The target was the antitoxin HigA from Lentisphaerota.

Target sequence: MEIRTIKNDEEMRIMSERINAFLTAHADELDNLKPEDAEELELMSLVLGAYEDKRFHFPEPDPIDFIKFMMEQKRLKVKDIAPCFGTASRAYEVLNRKRNLTLAMIKKLHVALGCPADALIEA

Starting binder sequence: DEEEEEIEEAELKLKSFKRKLILLKVKIKRGGTDDEELREKVDSLLETLDSINAEEFAKFYKDSGKYEAYHVQIKELIKEFIEIKKEKQ

This is the structural model for those sequences.
Amino acid sequence: MEIRTIKNDEEMRIMSERINAFLTAHADELDNLKPEDAEELELMSLVLGAYEDKRFHFPEPDPIDFIKFMMEQKRLKVKDIAPCFGTASRAYEVLNRKRNLTLAMIKKLHVALGCPADALIEA
Amino acid sequence: DEEEEEIEEAELKLKSFKRKLILLKVKIKRGGTDDEELREKVDSLLETLDSINAEEFAKFYKDSGKYEAYHVQIKELIKEFIEIKKEKQ
Repeated sequence: MEIRTIKNDEEMRIMSERINAFLTAHADELDNLKPEDAEELELMSLVLGAYEDKRFHFPEPDPIDFIKFMMEQKRLKVKDIAPCFGTASRAYEVLNRKRNLTLAMIKKLHVALGCPADALIEA
Repeated sequence: DEEEEEIEEAELKLKSFKRKLILLKVKIKRGGTDDEELREKVDSLLETLDSINAEEFAKFYKDSGKYEAYHVQIKELIKEFIEIKKEKQ
């Protein structure tokens, strides 16, 4: 079956189902796919992903929302990340948008949260 | 029906995120760079996304910035894989 660029939502849905069928058919061997099967999966995913990235339009998250998201995901409380801000009071001020993130804070949050600094700079 | 279309779109987005993680998982194992820590991060995120109902995703996650946040996490894992692969070359 040929793999072509995707131009509309119907083609997107068809390829999405094609990939799902592929994964189901190869469920037992995903750890050890033949080179040609791995390449087919990659190519299908590439063309579908290119369309989806434009179609769904994922702008960068707000830095404060992203910090809160990472804290929630890692089950961290303000006290756990307070050293990144200097004090707990300073951390609450930043999370409540009363104080701007500084570069020093971003560097520490990058390490503490394991998140890209790029996501935090836009503030 | 608008609600049904929103749920379908959320389902497609959720499938998109899961597919990117599955592809990354395949690449990690095939690349000879089987980093256990990276593999566990990928599996953990995939498990989290598997627990999310498409209707819930459409109604709560769209407006909270969580779509974007999950996408950032996926991109960061892909970037981490690329860096590990470069170190092994």

All structures and binding outcomes described here were predicted by computation, and none was measured in an assay.

## Variant 1

The binder received tyrosine in place of Glu8, valine in place of Glu68 and glutamine in place of Tyr70. On the target, Glu8 had formed a salt bridge with Arg13, Glu68 had touched Pro59 and Pro61, and Tyr70 had touched Phe69. Following these replacements, the complex was predicted to be less stable, and the starting design remained the reference. Val68 and Gln70 kept the same partners, but Tyr8 only grazed Arg13, and binder Arg30 lost its hydrogen bond to the backbone of target Leu33. These polar losses may have contributed.

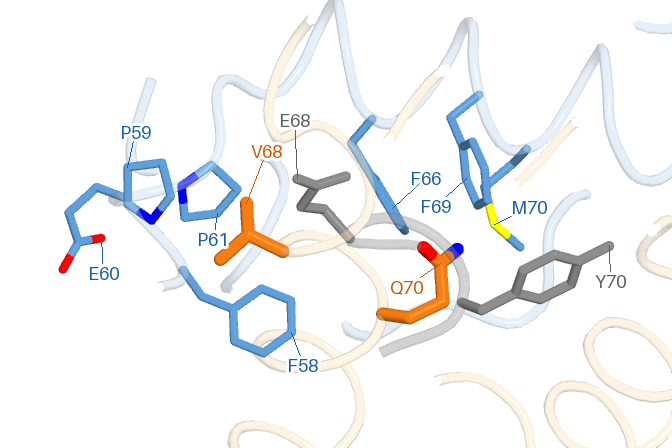
Valine in place of Glu68 and glutamine in place of Tyr70 near target Pro59, Pro61 and Phe69, with old side chains gray, new ones orange and target residues blue. The close-ups each come from a single predicted structure, whose polar contacts are dashed; the discussion ignores those that don't recur across predictions.

## Variant 2

Glutamate was introduced in place of Lys15, which had paired with target Glu17, and glutamine in place of Ala69, which had rested against target Phe66 and Phe69. The replacements made predicted binding weaker and were discarded. The variant could not be positioned reliably on the target. Repulsion from Glu17 and crowding of the phenylalanines by a larger, polar side chain were both plausible causes.

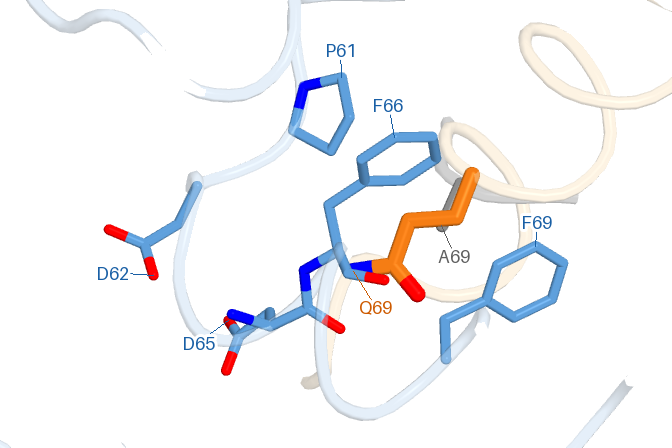
Glutamine in place of Ala69 near target Phe66 and Phe69.

## Variant 3

This variant carried lysine in place of Arg19, phenylalanine in place of Arg30 and proline in place of Tyr70. On the target, Arg19 had contacted Ile19 and Leu48 and paired with Glu52, Arg30 had touched Ala38 and hydrogen-bonded to the Leu33 backbone, and Tyr70 had met Phe69. Modeling suggested that the replacements greatly loosened binding relative to the reference, which was retained. No dependable binding arrangement emerged. Proline may have distorted the binder's fourth helix, and phenylalanine could not supply arginine's hydrogen bond, but the effects were not separated.

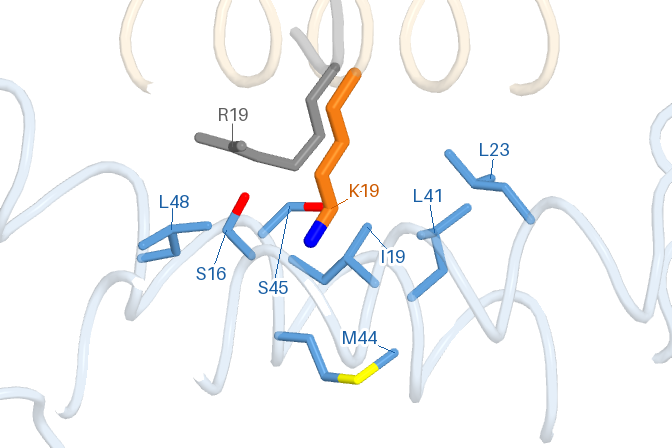
Lysine in place of Arg19 near target Ile19 and Leu48, with the variant laid onto the earlier design's pose.

## Variant 4

The binder received glutamine in place of Glu9, alanine in place of Leu23 and tyrosine in place of Gln73. Glu9 had paired with target Arg55 and touched Phe56, Leu23 had met target Leu41, and Gln73 had touched target Phe69 and hydrogen-bonded to the target's own Gln73. The set amounted to a neutral change in predicted binding and was not kept. Gln9 and Ala23 made only marginal contact, and binder Lys75 lost its salt bridge to target Glu60. Tyr73 lay against target Phe69 and Met70, which may have offset those losses.

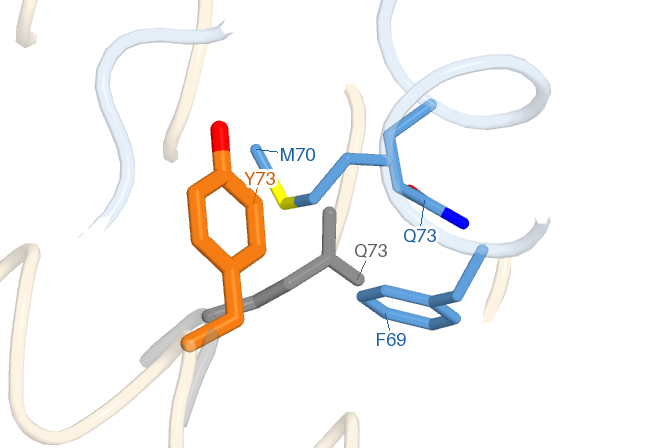
Tyrosine in place of binder Gln73 near target Phe69, Met70 and Gln73.

## Variant 5

Isoleucine was introduced in place of Lys13, which had lain against target Phe56 and Phe58, and leucine in place of Gln73, the partner of target Phe69 and Gln73. With both replacements, the modeled complex was more stable, and this variant became the reference. Ile13 kept both phenylalanine contacts, and Leu73 touched target Phe69 and Met70. Nonpolar side chains probably suited these hydrophobic patches well enough to outweigh the loss of the glutamine's hydrogen bond and of the salt bridge from binder Lys75 to target Glu60.

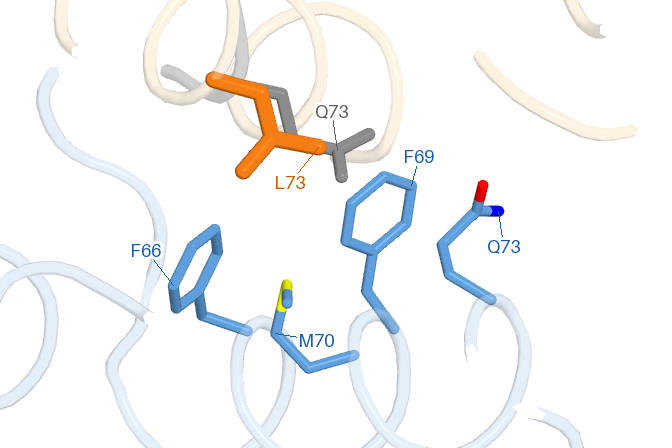
Leucine in place of binder Gln73 near target Phe66, Phe69, Met70 and Gln73.

## Variant 6

The sole replacement was methionine in place of Tyr67, which had contacted target Phe58. It made predicted binding no different, and the reference stood. Met67 also touched Phe58, suggesting that this contact did not require an aromatic ring.

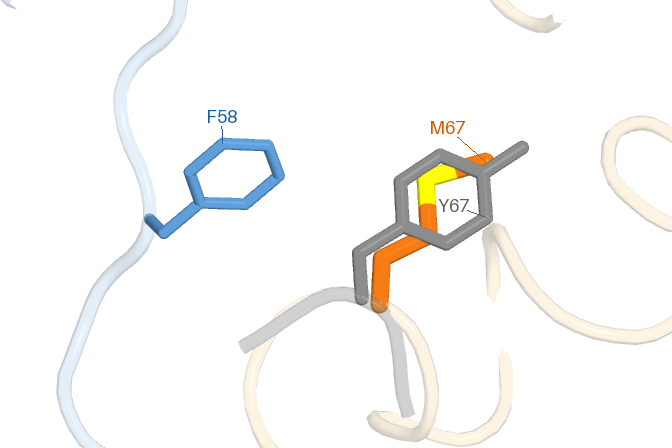
Methionine in place of Tyr67 beside target Phe58.

## Variant 7

This variant carried alanine in place of Arg19 and arginine in place of Lys66. On the target, Arg19 had engaged Ile19, Leu48 and Glu52, while Lys66 had touched Phe69 and paired with Glu72. The modeled complex indicated much looser binding than for the reference, so both replacements were dropped. Arg66 preserved the lysine's contacts, whereas Ala19 scarcely reached target Ile19 and Ser45. Binder Lys20 shifted from target Asp53 to Glu52, and binder Leu12 lost contact with target Phe56. Stripping position 19 of both bulk and polar groups was the likelier cause, although it was not tested alone.

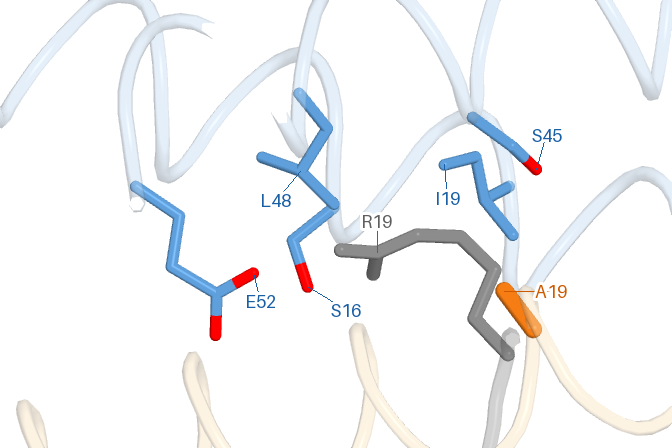
Alanine in place of Arg19 near target Ile19, Ser45, Leu48 and Glu52.

## Variant 8

The binder received aspartate in place of Glu9, tyrosine in place of Leu12 and serine in place of Glu68. On the target, Glu9 had engaged Arg55 and Phe56, Leu12 had touched Phe56, and Glu68 had lain along Phe58, Pro59 and Pro61. The combination represented an upgrade in predicted binding and became the reference.

Asp9 retained the glutamate's interactions. Tyr12 spread across target Met12, Arg13, Ser16, Glu52 and Phe56 and hydrogen-bonded to Glu52, while Ser68 touched target Pro61 and hydrogen-bonded to the Pro59 backbone. Binder Lys20 also switched from target Asp53 to Glu52. Tyrosine's broad ring and hydroxyl seemed well matched to this partly polar surface, but the gain could be assigned only to the set.

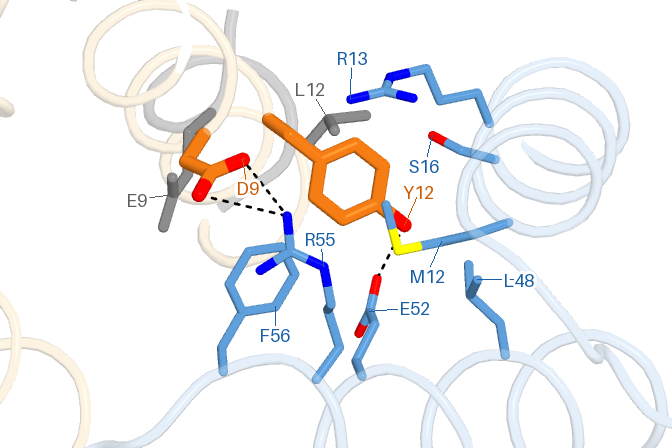
Tyrosine in place of Leu12 and aspartate in place of Glu9 near target Met12, Glu52, Arg55 and Phe56.

## Variant 9

Glutamine was introduced in place of Tyr67, a neighbor of target Phe58. Following this replacement, the complex was predicted to be more stable, and the variant became the reference. Gln67 still touched Phe58 and gained no partner, so the contacts did not explain the improvement.

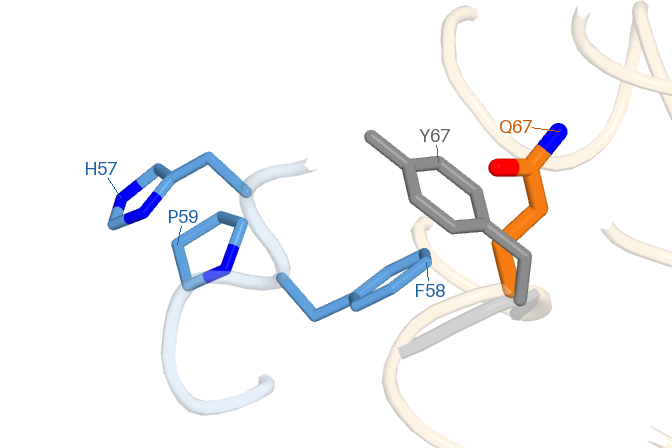
Glutamine in place of Tyr67 near target His57, Phe58 and Pro59.

## Variant 10

This variant carried lysine in place of Val72, which had sat against target Pro61 and Phe66. The replacement left predicted binding essentially unchanged and was not adopted. Lys72 kept those contacts, reached target Ala119 and formed salt bridges with Glu60 and Asp118. However, binder Glu76 now lay near the like-charged Asp118, and binder Ser68 lost contact with Pro61. These changes, with the cost of desolvating a lysine, may have canceled the benefit.

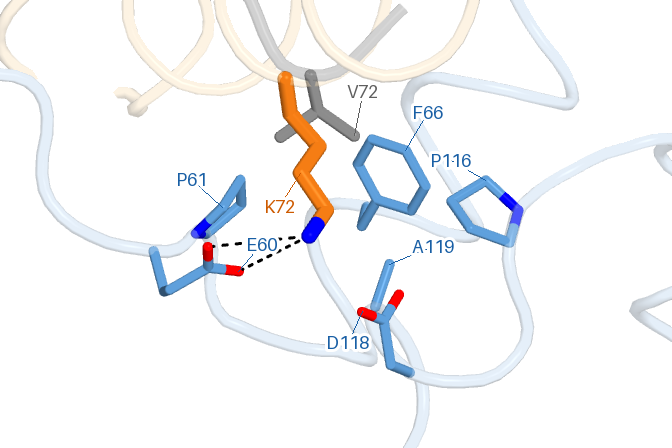
Lysine in place of Val72 near target Glu60, Pro61, Phe66 and Asp118.

## Variant 11

The binder received leucine in place of Ile13, which had touched target Phe56 and Phe58, and lysine in place of Leu73, which had touched target Phe69 and Met70. Modeling suggested that the pair loosened binding, and the reference was retained. Leu13 kept both contacts, but Lys73 only brushed target Gln73. Binder Arg19 and Tyr70 lost hydrogen bonds to target Ser16 and Gln73, respectively, and binder Lys66 left target Phe69. Exchanging a hydrophobic side chain for a charged one at position 73 was the more probable cause.

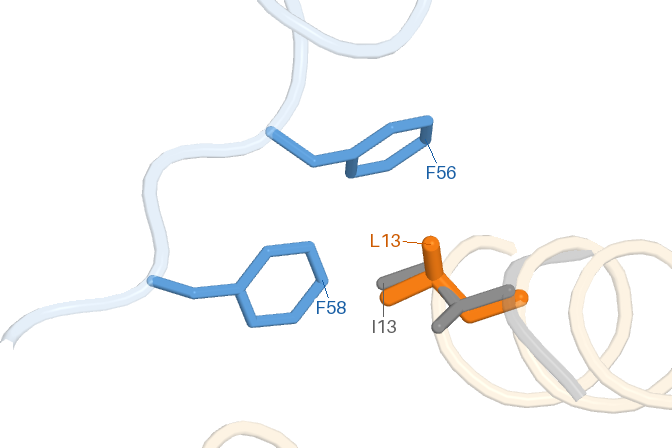
Leucine in place of Ile13 beside target Phe56 and Phe58.

## Variant 12

Isoleucine was introduced in place of Ser68, which had touched target Phe58 and Pro61 and hydrogen-bonded to the Pro59 backbone. This was a neutral replacement for predicted binding and was not kept. Ile68 rested against both prolines without the hydrogen bond, and binder Gln67 lost contact with Phe58. Nonpolar packing may have compensated, implying that the bond was dispensable.

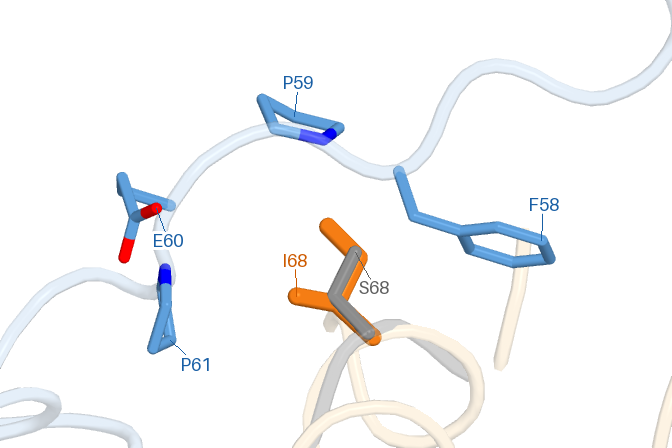
Isoleucine in place of Ser68 near target Phe58, Pro59 and Pro61.

## Variant 13

This variant carried tyrosine in place of His71, which had contacted target Phe58. After the replacement, the modeled complex was about equally stable, and the reference stood. Tyr71 maintained the contact, so either ring appeared adequate. A salt bridge gained between binder Lys15 and target Glu17 brought no evident advantage.

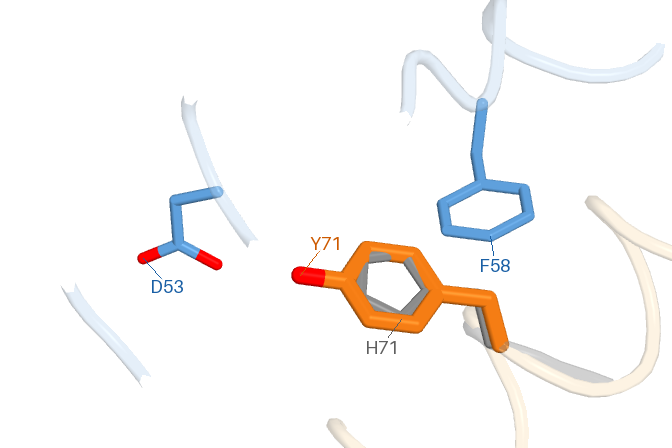
Tyrosine in place of His71 near target Asp53 and Phe58.

## Variant 14

Glutamate was introduced in place of Asp34, a binder loop residue without persistent target contact. It made no appreciable difference to predicted binding and was not adopted. Glu34 likewise stayed clear of the target, consistent with a conservative change outside the interface.

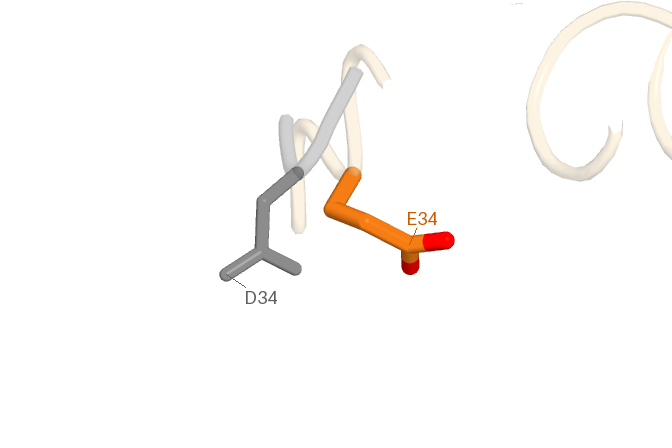
Glutamate in place of Asp34, with no target residue close enough to be drawn.

## Variant 15

The binder received asparagine in place of Arg19, glutamine in place of Leu23 and serine in place of Lys29. On the target, Arg19 had engaged Ser16, Ile19 and Glu52, binder Leu23 had met Leu23 and Leu41, and Lys29 had touched Asp31. The modeled complex suggested little change in binding, and the reference was retained. Asn19, Gln23 and Ser29 hydrogen-bonded to target Asn20, Ser45 and Asp31, respectively, and Gln23 still touched Leu41. These bonds may have balanced the lost packing and salt bridge. Arginine was therefore not indispensable in this setting, perhaps because binder Tyr12 and Lys20 also engaged Glu52.

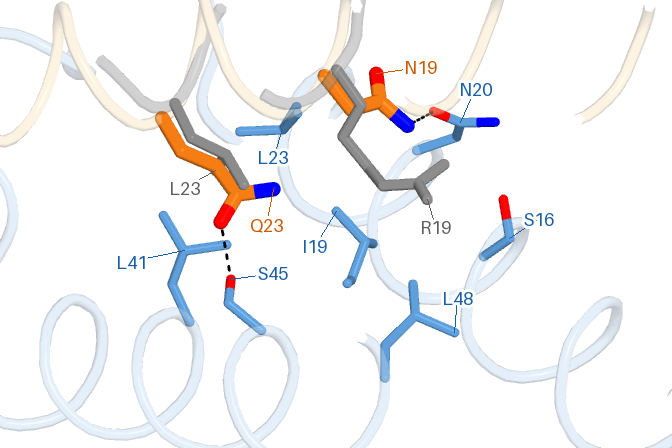
Asparagine in place of Arg19 and glutamine in place of binder Leu23 near target Asn20, Leu41 and Ser45.

## Variant 16

This variant carried tyrosine in place of Ser68, phenylalanine in place of Tyr70 and lysine in place of Glu76. On the target, Ser68 had engaged Phe58, Pro61 and the Pro59 backbone, Tyr70 had touched Phe69 and hydrogen-bonded to Gln73, and Glu76 had met Pro116. The set amounted to a downgrade in predicted binding and was discarded. Tyr68 lay against target Phe58, Glu60 and Pro61, Phe70 kept only Phe69, and Lys76 moved to target Gly114. Both hydrogen bonds disappeared, as did the contact of binder Val72 with Pro61. The bulk of Tyr68 and the missing hydroxyl at position 70 may each have contributed.

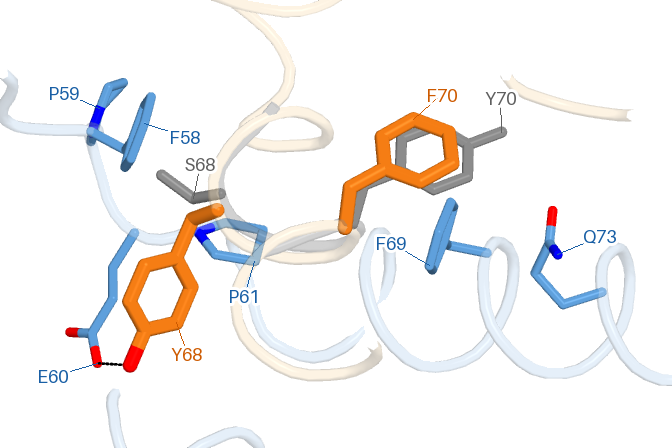
Tyrosine in place of Ser68 and phenylalanine in place of Tyr70 near target Phe58, Pro61, Phe69 and Gln73.

## Final design

Variant 9 was the best overall, with a confidently modeled interface and far stronger predicted binding than the starting design. It combined Ile13 and Leu73 from variant 5 and Asp9, Tyr12 and Ser68 from variant 8 with Gln67.

Final binder sequence: DEEEEEIEDAEYILKSFKRKLILLKVKIKRGGTDDEELREKVDSLLETLDSINAEEFAKFYKDSGKQSAYHVLIKELIKEFIEIKKEKQ

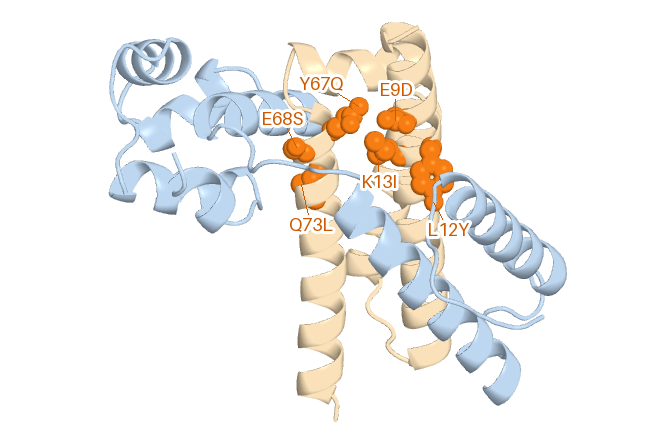
The final complex, with the target pale blue, the binder pale orange and side chains that differ from the start shown as orange spheres.

The predictions favored a binder whose first and fourth helices covered the target's hydrophobic patches and met its nearby polar groups. On the first helix, the preferred combination had an acidic residue at position 9 for target Arg55, tyrosine at 12 for Phe56 and Glu52, and a branched nonpolar residue at 13 for Phe56 and Phe58. Binder Arg19 and Lys20 paired with target Glu52, Lys27 paired with Glu42, and Arg30 bonded to the Leu33 backbone.

On the fourth helix, the predictions favored glutamine at position 67 beside target Phe58, serine or isoleucine at 68 by Pro61, and alanine at 69 against Phe66 and Phe69. They also favored tyrosine at 70 for target Phe69 and Gln73, and leucine at 73 for Phe69 and Met70. Positions 71 and 72 tolerated the alternatives tried, but added salt bridges did not by themselves improve predicted binding.

The replacements most plausibly worth avoiding were glutamate at 15, alanine at 19, phenylalanine at 30, glutamine at 69, lysine at 73 and the removal of tyrosine from 70, especially for proline. Each was tested only alongside other changes, so these cautions remained inferences.